Design review of a nanobody against an Actinomycetes cupin protein

The target is a ChrR-like cupin domain-containing protein from Actinomycetes.

Target sequence: MKNEREFFSPDTMQWRTGPQPGTAERILSRDEADPEALTRLVRWEPGLDTSLSGVIRHEWVEEVYLLEGDLHDLTLDQTFRAGDFAARPPGMEHGPYRTTGGCVMLEIRYRP

Starting nanobody, numbered sequentially along the chain: EVQLVESGGGLVQAGGSLRLSCVASGITLGDKPLAWYRQPPGNERDWVATINGGIPYYADSVKGRFTVSRDNAKNTLYLQMNSLEPEDTATYYCWDYNREIWGQGTLVTVSS

A model of the two together, with the target as the first chain:
């Protein structure tokens, strides 16, 4: 279960290199017993393109809310922007993506 | 526990060959998209090769010299490195796009 933490400002946190190349993250909440269960801000650098992976799928539930910038879904051939949302059950195929100007999103990951 | 473990690194003279292995545990690699990256001393990690659905992709700097492959029976990703150059000196990491995890790395040193 994710750790208890009352309101705080993520703006005081350093951006750390994310696991995906070309990304940085601020981990806002995590389950110490399951490192893949987390809530984070993730930032994609301008020009990042994930075409090499093709579609991917995670073993966790993932919800994504775009906060800033642009994200082009290469499978849907459609660009998404701040305010757009995705809900991905485990095993849902998604991506690949490209961003022109970079983007920031809130990602919420948990197990069913 | 899910882990990727690289091996096969070592010291080799320019023009030599090495084969790196990345053994997965806690997951089945299957046809999942997988990659090799490398981090030269004092530098950022660089993409080397990706295999996705049996189709390999290579960075320009290694085309014709390196071959990525996978053996699903052994749950292992390989990187065959031929005609090694001193510029190939780096710690080599495997990357699982779906799980967003890295291995711990294996050091390759190419002497002139």
């Amino acid at each position: 279960m994710k750790n208890e933490r009352e309101f705080f400002s993520p703006d005081t946190m350093q951006w750390r290199t994310g696991p995906q190349p070309g990304t940085a993250e601020r981990i806002l909440s995590r389950d110490e017993a399951d490192p893949e269960a987390l809530t984070r801000l993730v930032r994609w650098e301008p020009g990042l393109d994930t075409s090499l992976s093709g579609v991917i799928r995670h073993e966790w539930v993932e919800e994504v809310y775009l906060l800033e910038g642009d994200l082009h879904d290469l499978t849907l051939d459609q660009t998404f922007r701040a305010g757009d949302f995705a809900a991905r059950p485990p095993g849902m195929e998604h991506g690949p993506y490209r961003t022109t100007g970079g983007c920031v999103m809130l990602e919420i990951r948990y197990r069913p | 526990e899910v882990q990727l473990v690289e091996s096969g690194g070592g010291l080799v003279q320019a023009g030599g060959s090495l084969r790196l292995s990345c053994v997965a545990s806690g997951i089945t690699l299957g046809d999942k998209p997988l990659a090799w990256y490398r981090q030269p001393p004092g530098n950022e990690r660089d993409w080397v090769a990706t295999i996705n659905g049996g189709i390999p992709y290579y960075a320009d700097s290694v085309k014709g010299r390196f071959t990525v492959s996978r053996d699903n029976a052994k749950n292992t990703l390989y990187l065959q490195m031929n005609s090694l150059e001193p510029e190939d000196t780096a710690t080599y990491y495997c990357w699982d796009y779906n799980r967003e995890i890295w291995g711990q790395g294996t050091l390759v040193t190419v002497s002139s």

All structures here are computer models, and every effect on binding is predicted by scoring them rather than measured.

The first mutant is W95Y, in the nanobody's CDR3, where the tryptophan lies against target P19, Q20 and P21. It is far inferior to the starting design by the score. The mutant cannot be placed on the target with confidence, so its contacts are unknown. In this sequence context, the smaller ring may be a poor substitute for the broad indole face. The starting design remains the running best.

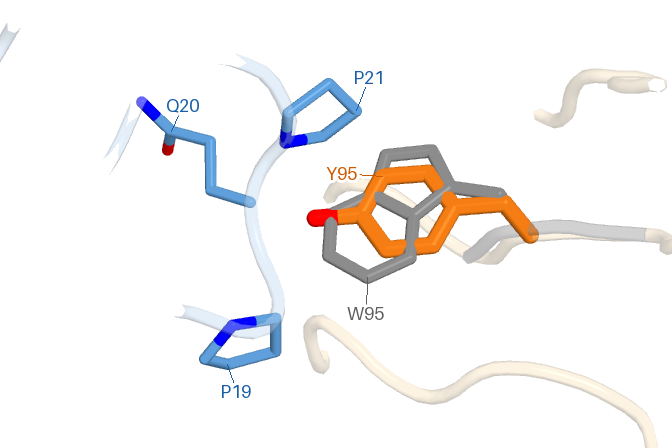
W95Y laid onto the earlier design's pose, with the old side chain in gray, the new one in orange, and target P19, Q20 and P21 in blue. Dashes in these pictures mark polar contacts in a single prediction; the description keeps to bonds found in a majority of the models.

Y57K replaces a CDR2 tyrosine that rests on target L52. The mutation is predicted to strengthen binding, and it enters the running best. The lysine only grazes target S51 and L52, and binder N52 loses its hydrogen bond to the L52 backbone. These contacts do not explain the gain, although a flexible, charged side chain may suit a partly exposed position better than a ring does.

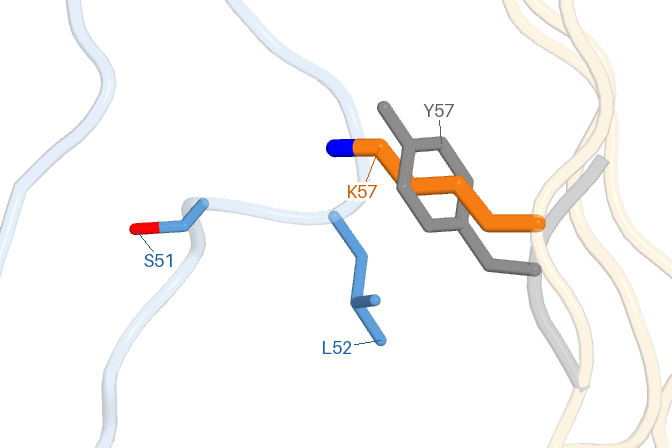
Y57K beside target S51 and L52.

W95F/N98P changes two CDR3 residues. Binder W95 covers target P19 through P21, while N98 leans on target R57 and hydrogen bonds to its backbone, also using its own backbone to bond with target H58. By the score, this mutant is far inferior to the running best. F95 reaches only P19, P98 keeps only the H58 bond, and binder E100 shifts from H58 to P19. Proline has no side-chain amide to offer R57, which probably contributes, but the reduced coverage at position 95 may matter too.

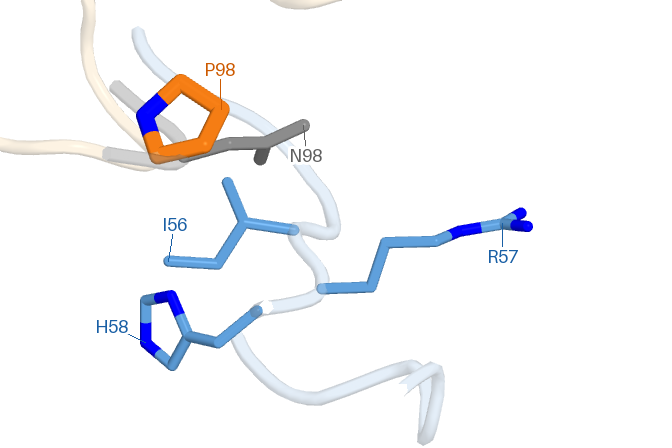
N98P with target I56, R57 and H58.

N98Y/R99Y puts tyrosines at adjacent CDR3 positions. Binder N98 hydrogen bonds to target R57 and H58, and R99 forms salt bridges with target E36 and E59 while lying near the like charge of target R111. Binding is predicted to weaken greatly, and modelling yields no reliable complex. A bulky ring may not fit where the short amide sat, and a neutral one cannot replace the salt bridges. Either change could be responsible.

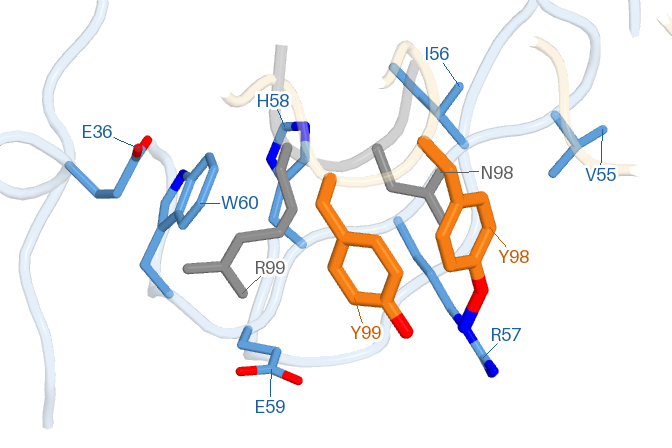
N98Y/R99Y with target E36 and the stretch from V55 to W60.

In T50V/N98Y, the same replacement of the asparagine bonded to target R57 and H58 accompanies a change at CDR2 T50, which only brushes target L52. The result is again far inferior by the score, with no dependable binding geometry. N98Y is shared with the previous mutant, making it the natural suspect, though it is not tested alone.

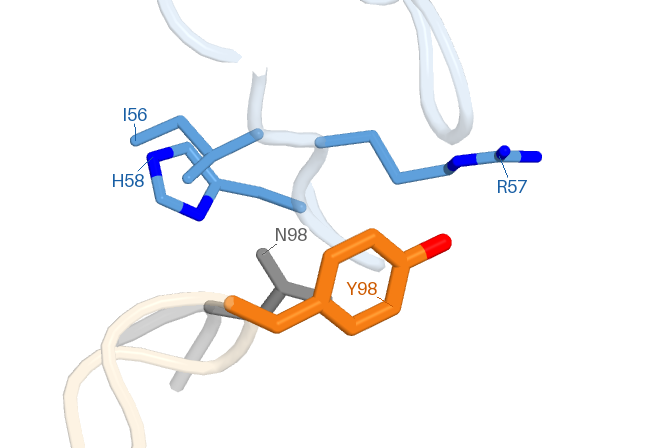
N98Y beside target I56, R57 and H58.

T50L/Y97F enlarges the threonine at the edge of target L52 and removes the hydroxyl from a CDR3 tyrosine that sits against target S53. This pair is predicted to weaken binding. L50 makes fuller contact with L52, and F97 still meets S53, so the contacts offer no clear reason for the loss. The two hydroxyls may be useful in partly solvated surroundings.

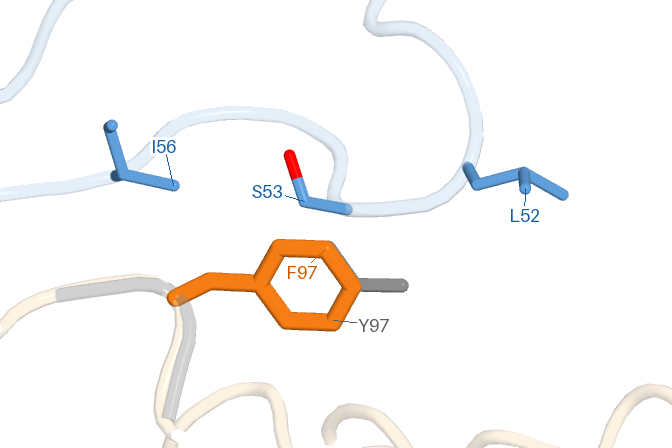
Y97F with target L52, S53 and I56.

Next comes P33N/R99F. Binder P33, in CDR1, touches target S53, and R99 pairs with target E36 and E59. A large weakening of binding is predicted, and the nanobody's position on the target becomes uncertain. Phenylalanine cannot complement the two carboxylates, and removing the proline may loosen CDR1, but the effects cannot be separated.

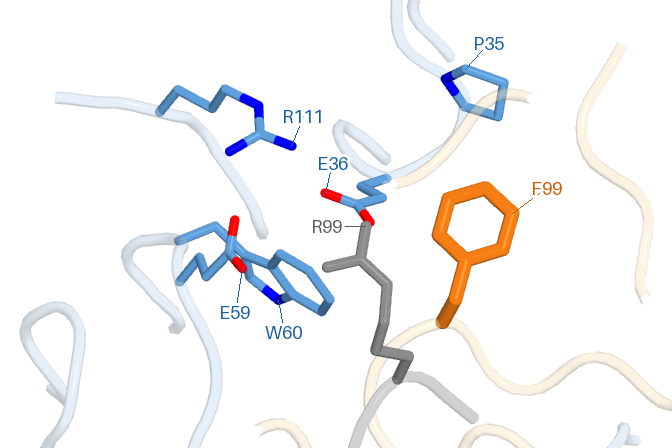
R99F among target P35, E36, E59, W60 and R111.

N52S/E100L shortens the CDR2 asparagine that hydrogen bonds to the backbone of target S53. It also replaces the CDR3 glutamate that forms salt bridges with target R40 and R109 and lies against target H58. The mutant is far inferior by the score and has no trustworthy bound model. Leaving two target arginines without their countercharge seems the likelier cause, although serine may also be too short to reach S53.

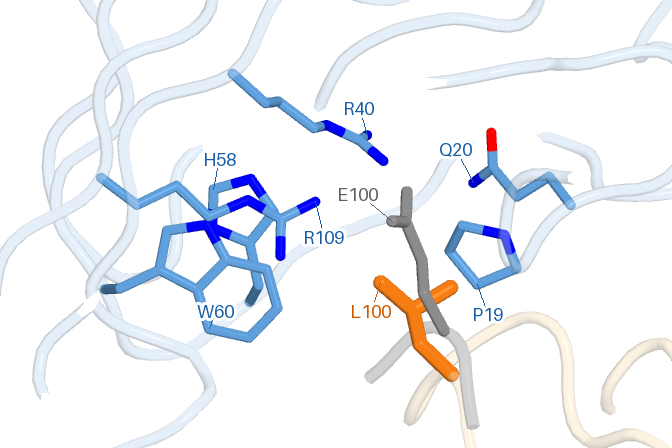
E100L among target P19, Q20, R40, H58, W60 and R109.

N52H alone exchanges the amide bonded to the target S53 backbone for an imidazole. It is predicted to weaken binding sharply. No convincing complex emerges, so there are no contacts to explain the loss, though the larger ring may be hard to accommodate with the rest of the interface as it stands. The running best still carries only Y57K.

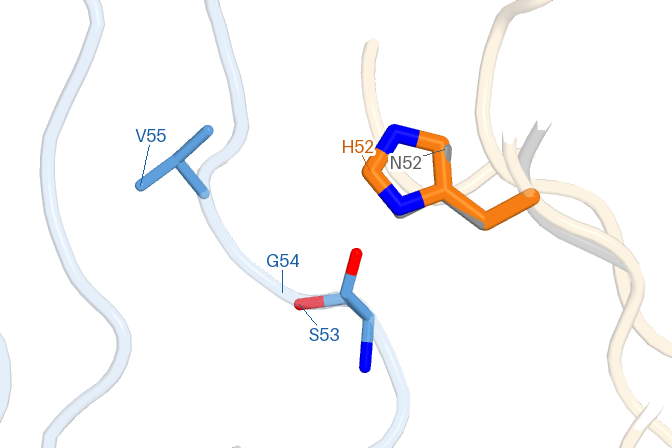
N52H laid onto the earlier design's pose, beside target S53, G54 and V55.

Y97L/R99T replaces the binder's ring against target S53 and its arginine paired with target E36 and E59. The score puts this mutant far below the running best, and its placement is unresolved. Threonine has neither the reach nor the charge of arginine, which suggests a problem shared with the earlier R99 mutants. Losing the flat face of Y97 may add to it.

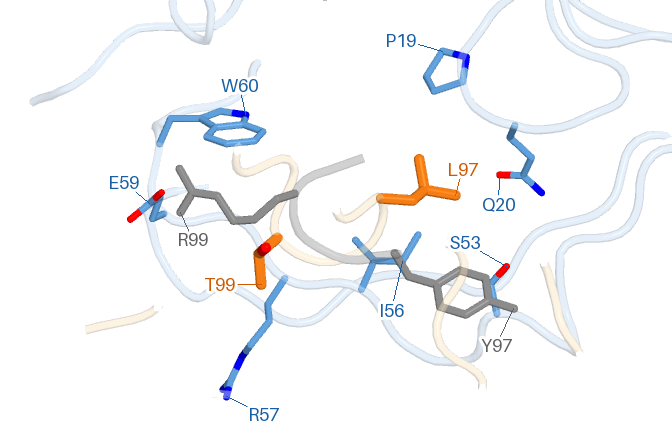
Y97L/R99T with target P19, Q20, S53, I56, R57, E59 and W60.

N52H/W95Y combines two mutations already seen separately. In the running best, N52 bonds to the backbone of target S53 and W95 spans target P19, Q20 and P21. The combination is superior by the score, and both mutations join Y57K in the running best. H52 keeps the S53 bond and adds contact with target V55, while Y95 retains only P21 and binder E100 gains contact with P19.

Each mutation scored very poorly alone, although W95Y was tried before Y57K was present. One reading is that the smaller ring at 95 lets the nanobody settle in a way that accommodates histidine at 52. Whatever the mechanism, the single mutants are a poor guide to the pair.

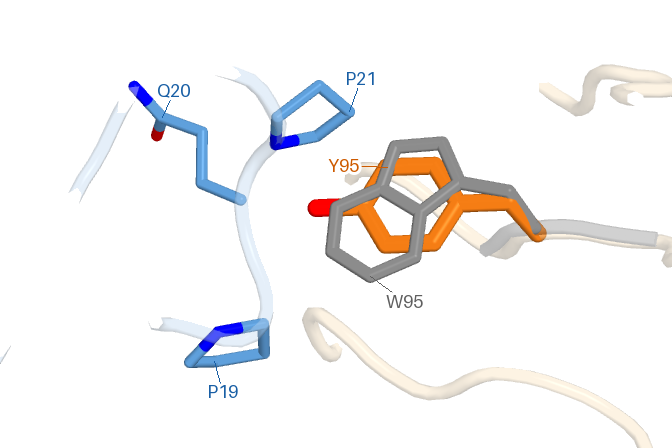
W95Y beside target P19, Q20 and P21.

On this background, Y97T/R99L changes the tyrosine touching target S53 and the arginine that now pairs with target E36, still near target R111. Binding is predicted to be much weaker, and the models give no credible arrangement of the two proteins. Leucine would remove any repulsion from R111, but that apparently does not compensate for giving up both the salt bridge and the aromatic contact.

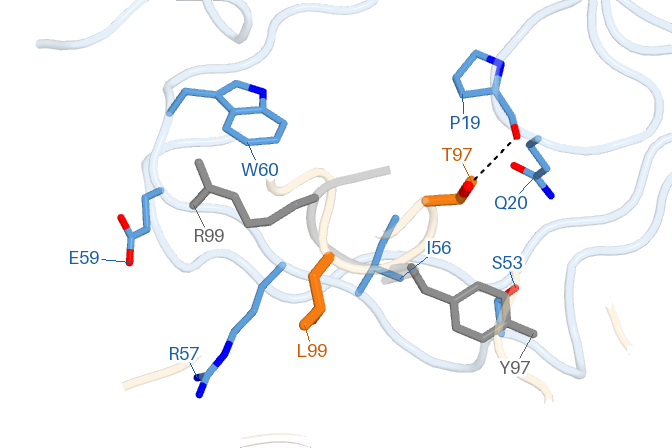
Y97T/R99L with target P19, Q20, S53, I56, R57, E59 and W60.

Y95D puts an aspartate in place of the binder ring lying against target P21. It is far inferior by the score and cannot be positioned reliably. Aromatic faces stack well against proline, whereas a short carboxylate offers little nonpolar surface and is costly to bury, which probably accounts for the loss.

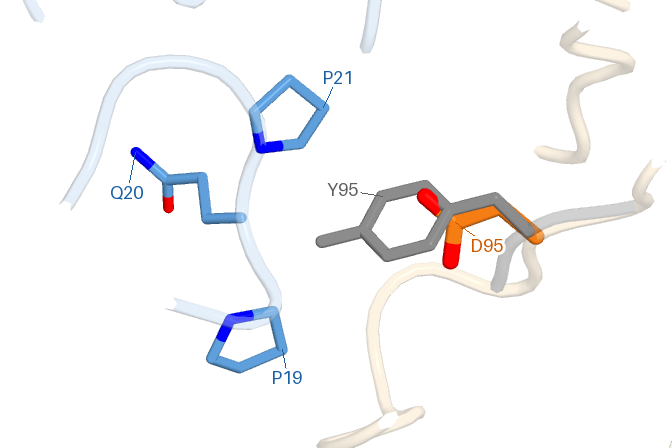
Y95D laid onto the earlier design's pose, near target P19, Q20 and P21.

H52N/K57E restores asparagine where histidine contacts target S53 and V55, and reverses the charge of the lysine that skims target S51 and L52. The prediction is for greatly weakened binding. Binder N52 keeps the S53 backbone bond but lacks the V55 contact, and E57 makes only faint contact with L52. This recreates the N52 and Y95 pairing of the first mutant, consistent with those positions being coupled, but the charge reversal could also be at fault.

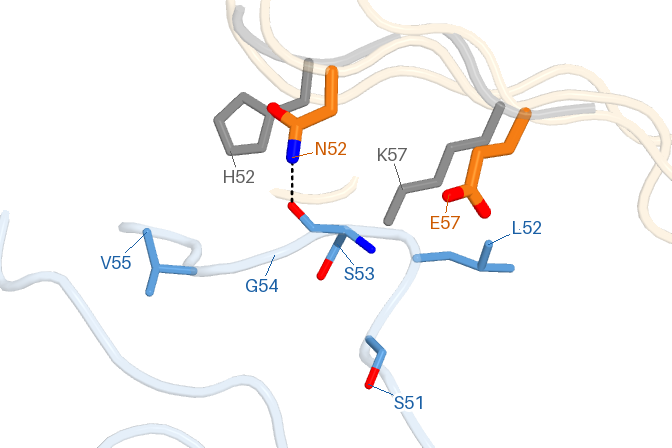
H52N/K57E along target S51, L52, S53, G54 and V55.

L29I/K32R makes two conservative changes in CDR1. Binder L29 has no consistent contact with the target, and K32 only just reaches target E59. The mutant is predicted to strengthen binding and becomes the running best. R32 forms a salt bridge with E59, binder R99 gains contact with the same glutamate, and I29 still has no stable target partner. The reach and broad guanidinium group of arginine make K32R the likelier source of the gain, though an effect of I29 on loop shape cannot be excluded.

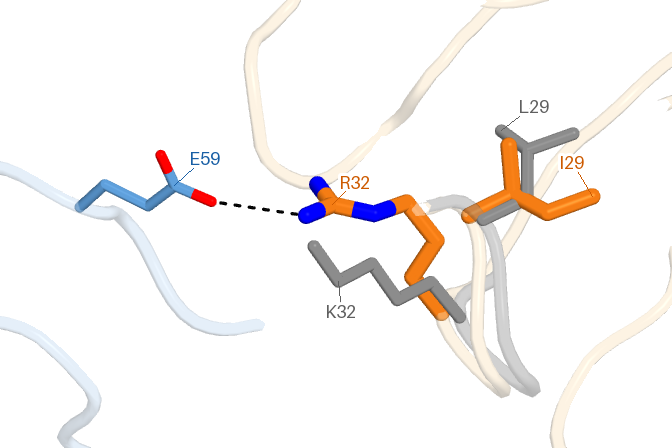
L29I/K32R with target E59.

T50K/N98F alters the threonine lightly touching target L52 and the asparagine hydrogen bonded to target R57 and H58. It proves far inferior by the score, with no well-defined complex. Phenylalanine cannot make the side-chain bond to the R57 backbone, a plausible weakness of every replacement tried at 98. A charge beside the nonpolar L52 may also be unfavorable.

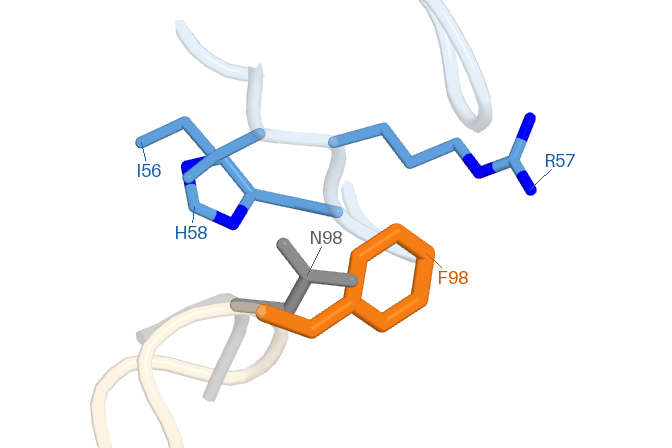
N98F beside target I56, R57 and H58.

R32Y replaces the CDR1 arginine paired with target E59. This single mutation is predicted to weaken binding greatly. Y32 lies against target R57 instead, and binder K57 loses a hydrogen bond that it makes to the target S51 backbone in the running best. Added contacts from binder H52 to target G54 and from binder N98 to target I56 do not compensate. The result supports the inference that the salt bridge from position 32 is worth more than an aromatic contact there.

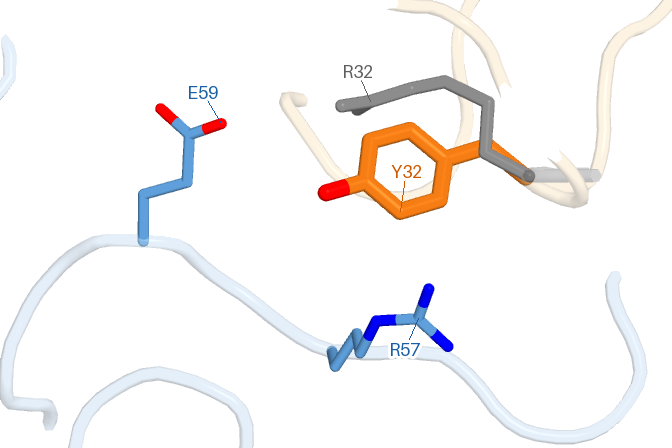
R32Y with target R57 and E59.

The overall best design is L29I/K32R/N52H/Y57K/W95Y. It is far superior to the starting nanobody by the score, and its interface is modelled with confidence.

Final sequence: EVQLVESGGGLVQAGGSLRLSCVASGITIGDRPLAWYRQPPGNERDWVATIHGGIPKYADSVKGRFTVSRDNAKNTLYLQMNSLEPEDTATYYCYDYNREIWGQGTLVTVSS

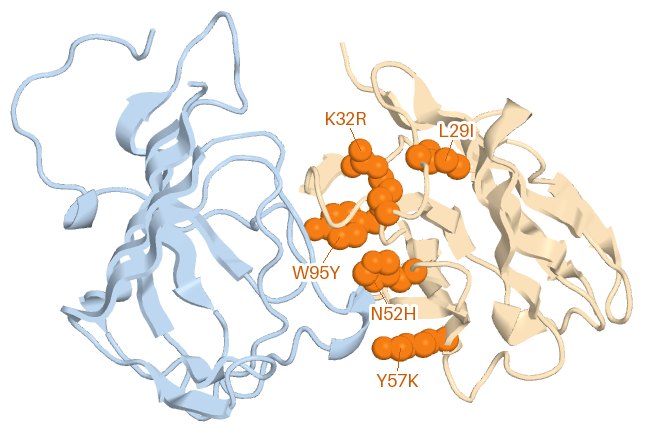
The whole final complex, with the target in pale blue, the binder in pale orange, and side chains that differ from the start as orange spheres.

The predictions favor a binder that matches this target's charges. That means arginine at binder 32 for target E59, arginine at 99 for target E36 and E59, and glutamate at 100 for target R40 and R109. Beside them, the small amide of binder N98 suits the backbone of target R57. The evidence is most direct for position 32, since 98, 99 and 100 are changed only alongside other residues.

Around target P19 and P21, the models favor aromatic side chains: binder Y95 and the unmutated framework residues Y37 and W102 all meet P21, and W102 also bonds to the P19 backbone. Along target S51 to S53, binder H52 and K57 hydrogen bond to the backbone, while P33, W47 and Y97 supply close contact. H52 and Y95 are best kept as a pair. The changes to avoid, by these predictions, are uncharged replacements for the salt-bridging residues, an aromatic residue or proline at 98, and aspartate at 95. No mutant that alters T50 or Y97 is favored either, although each also carries another mutation.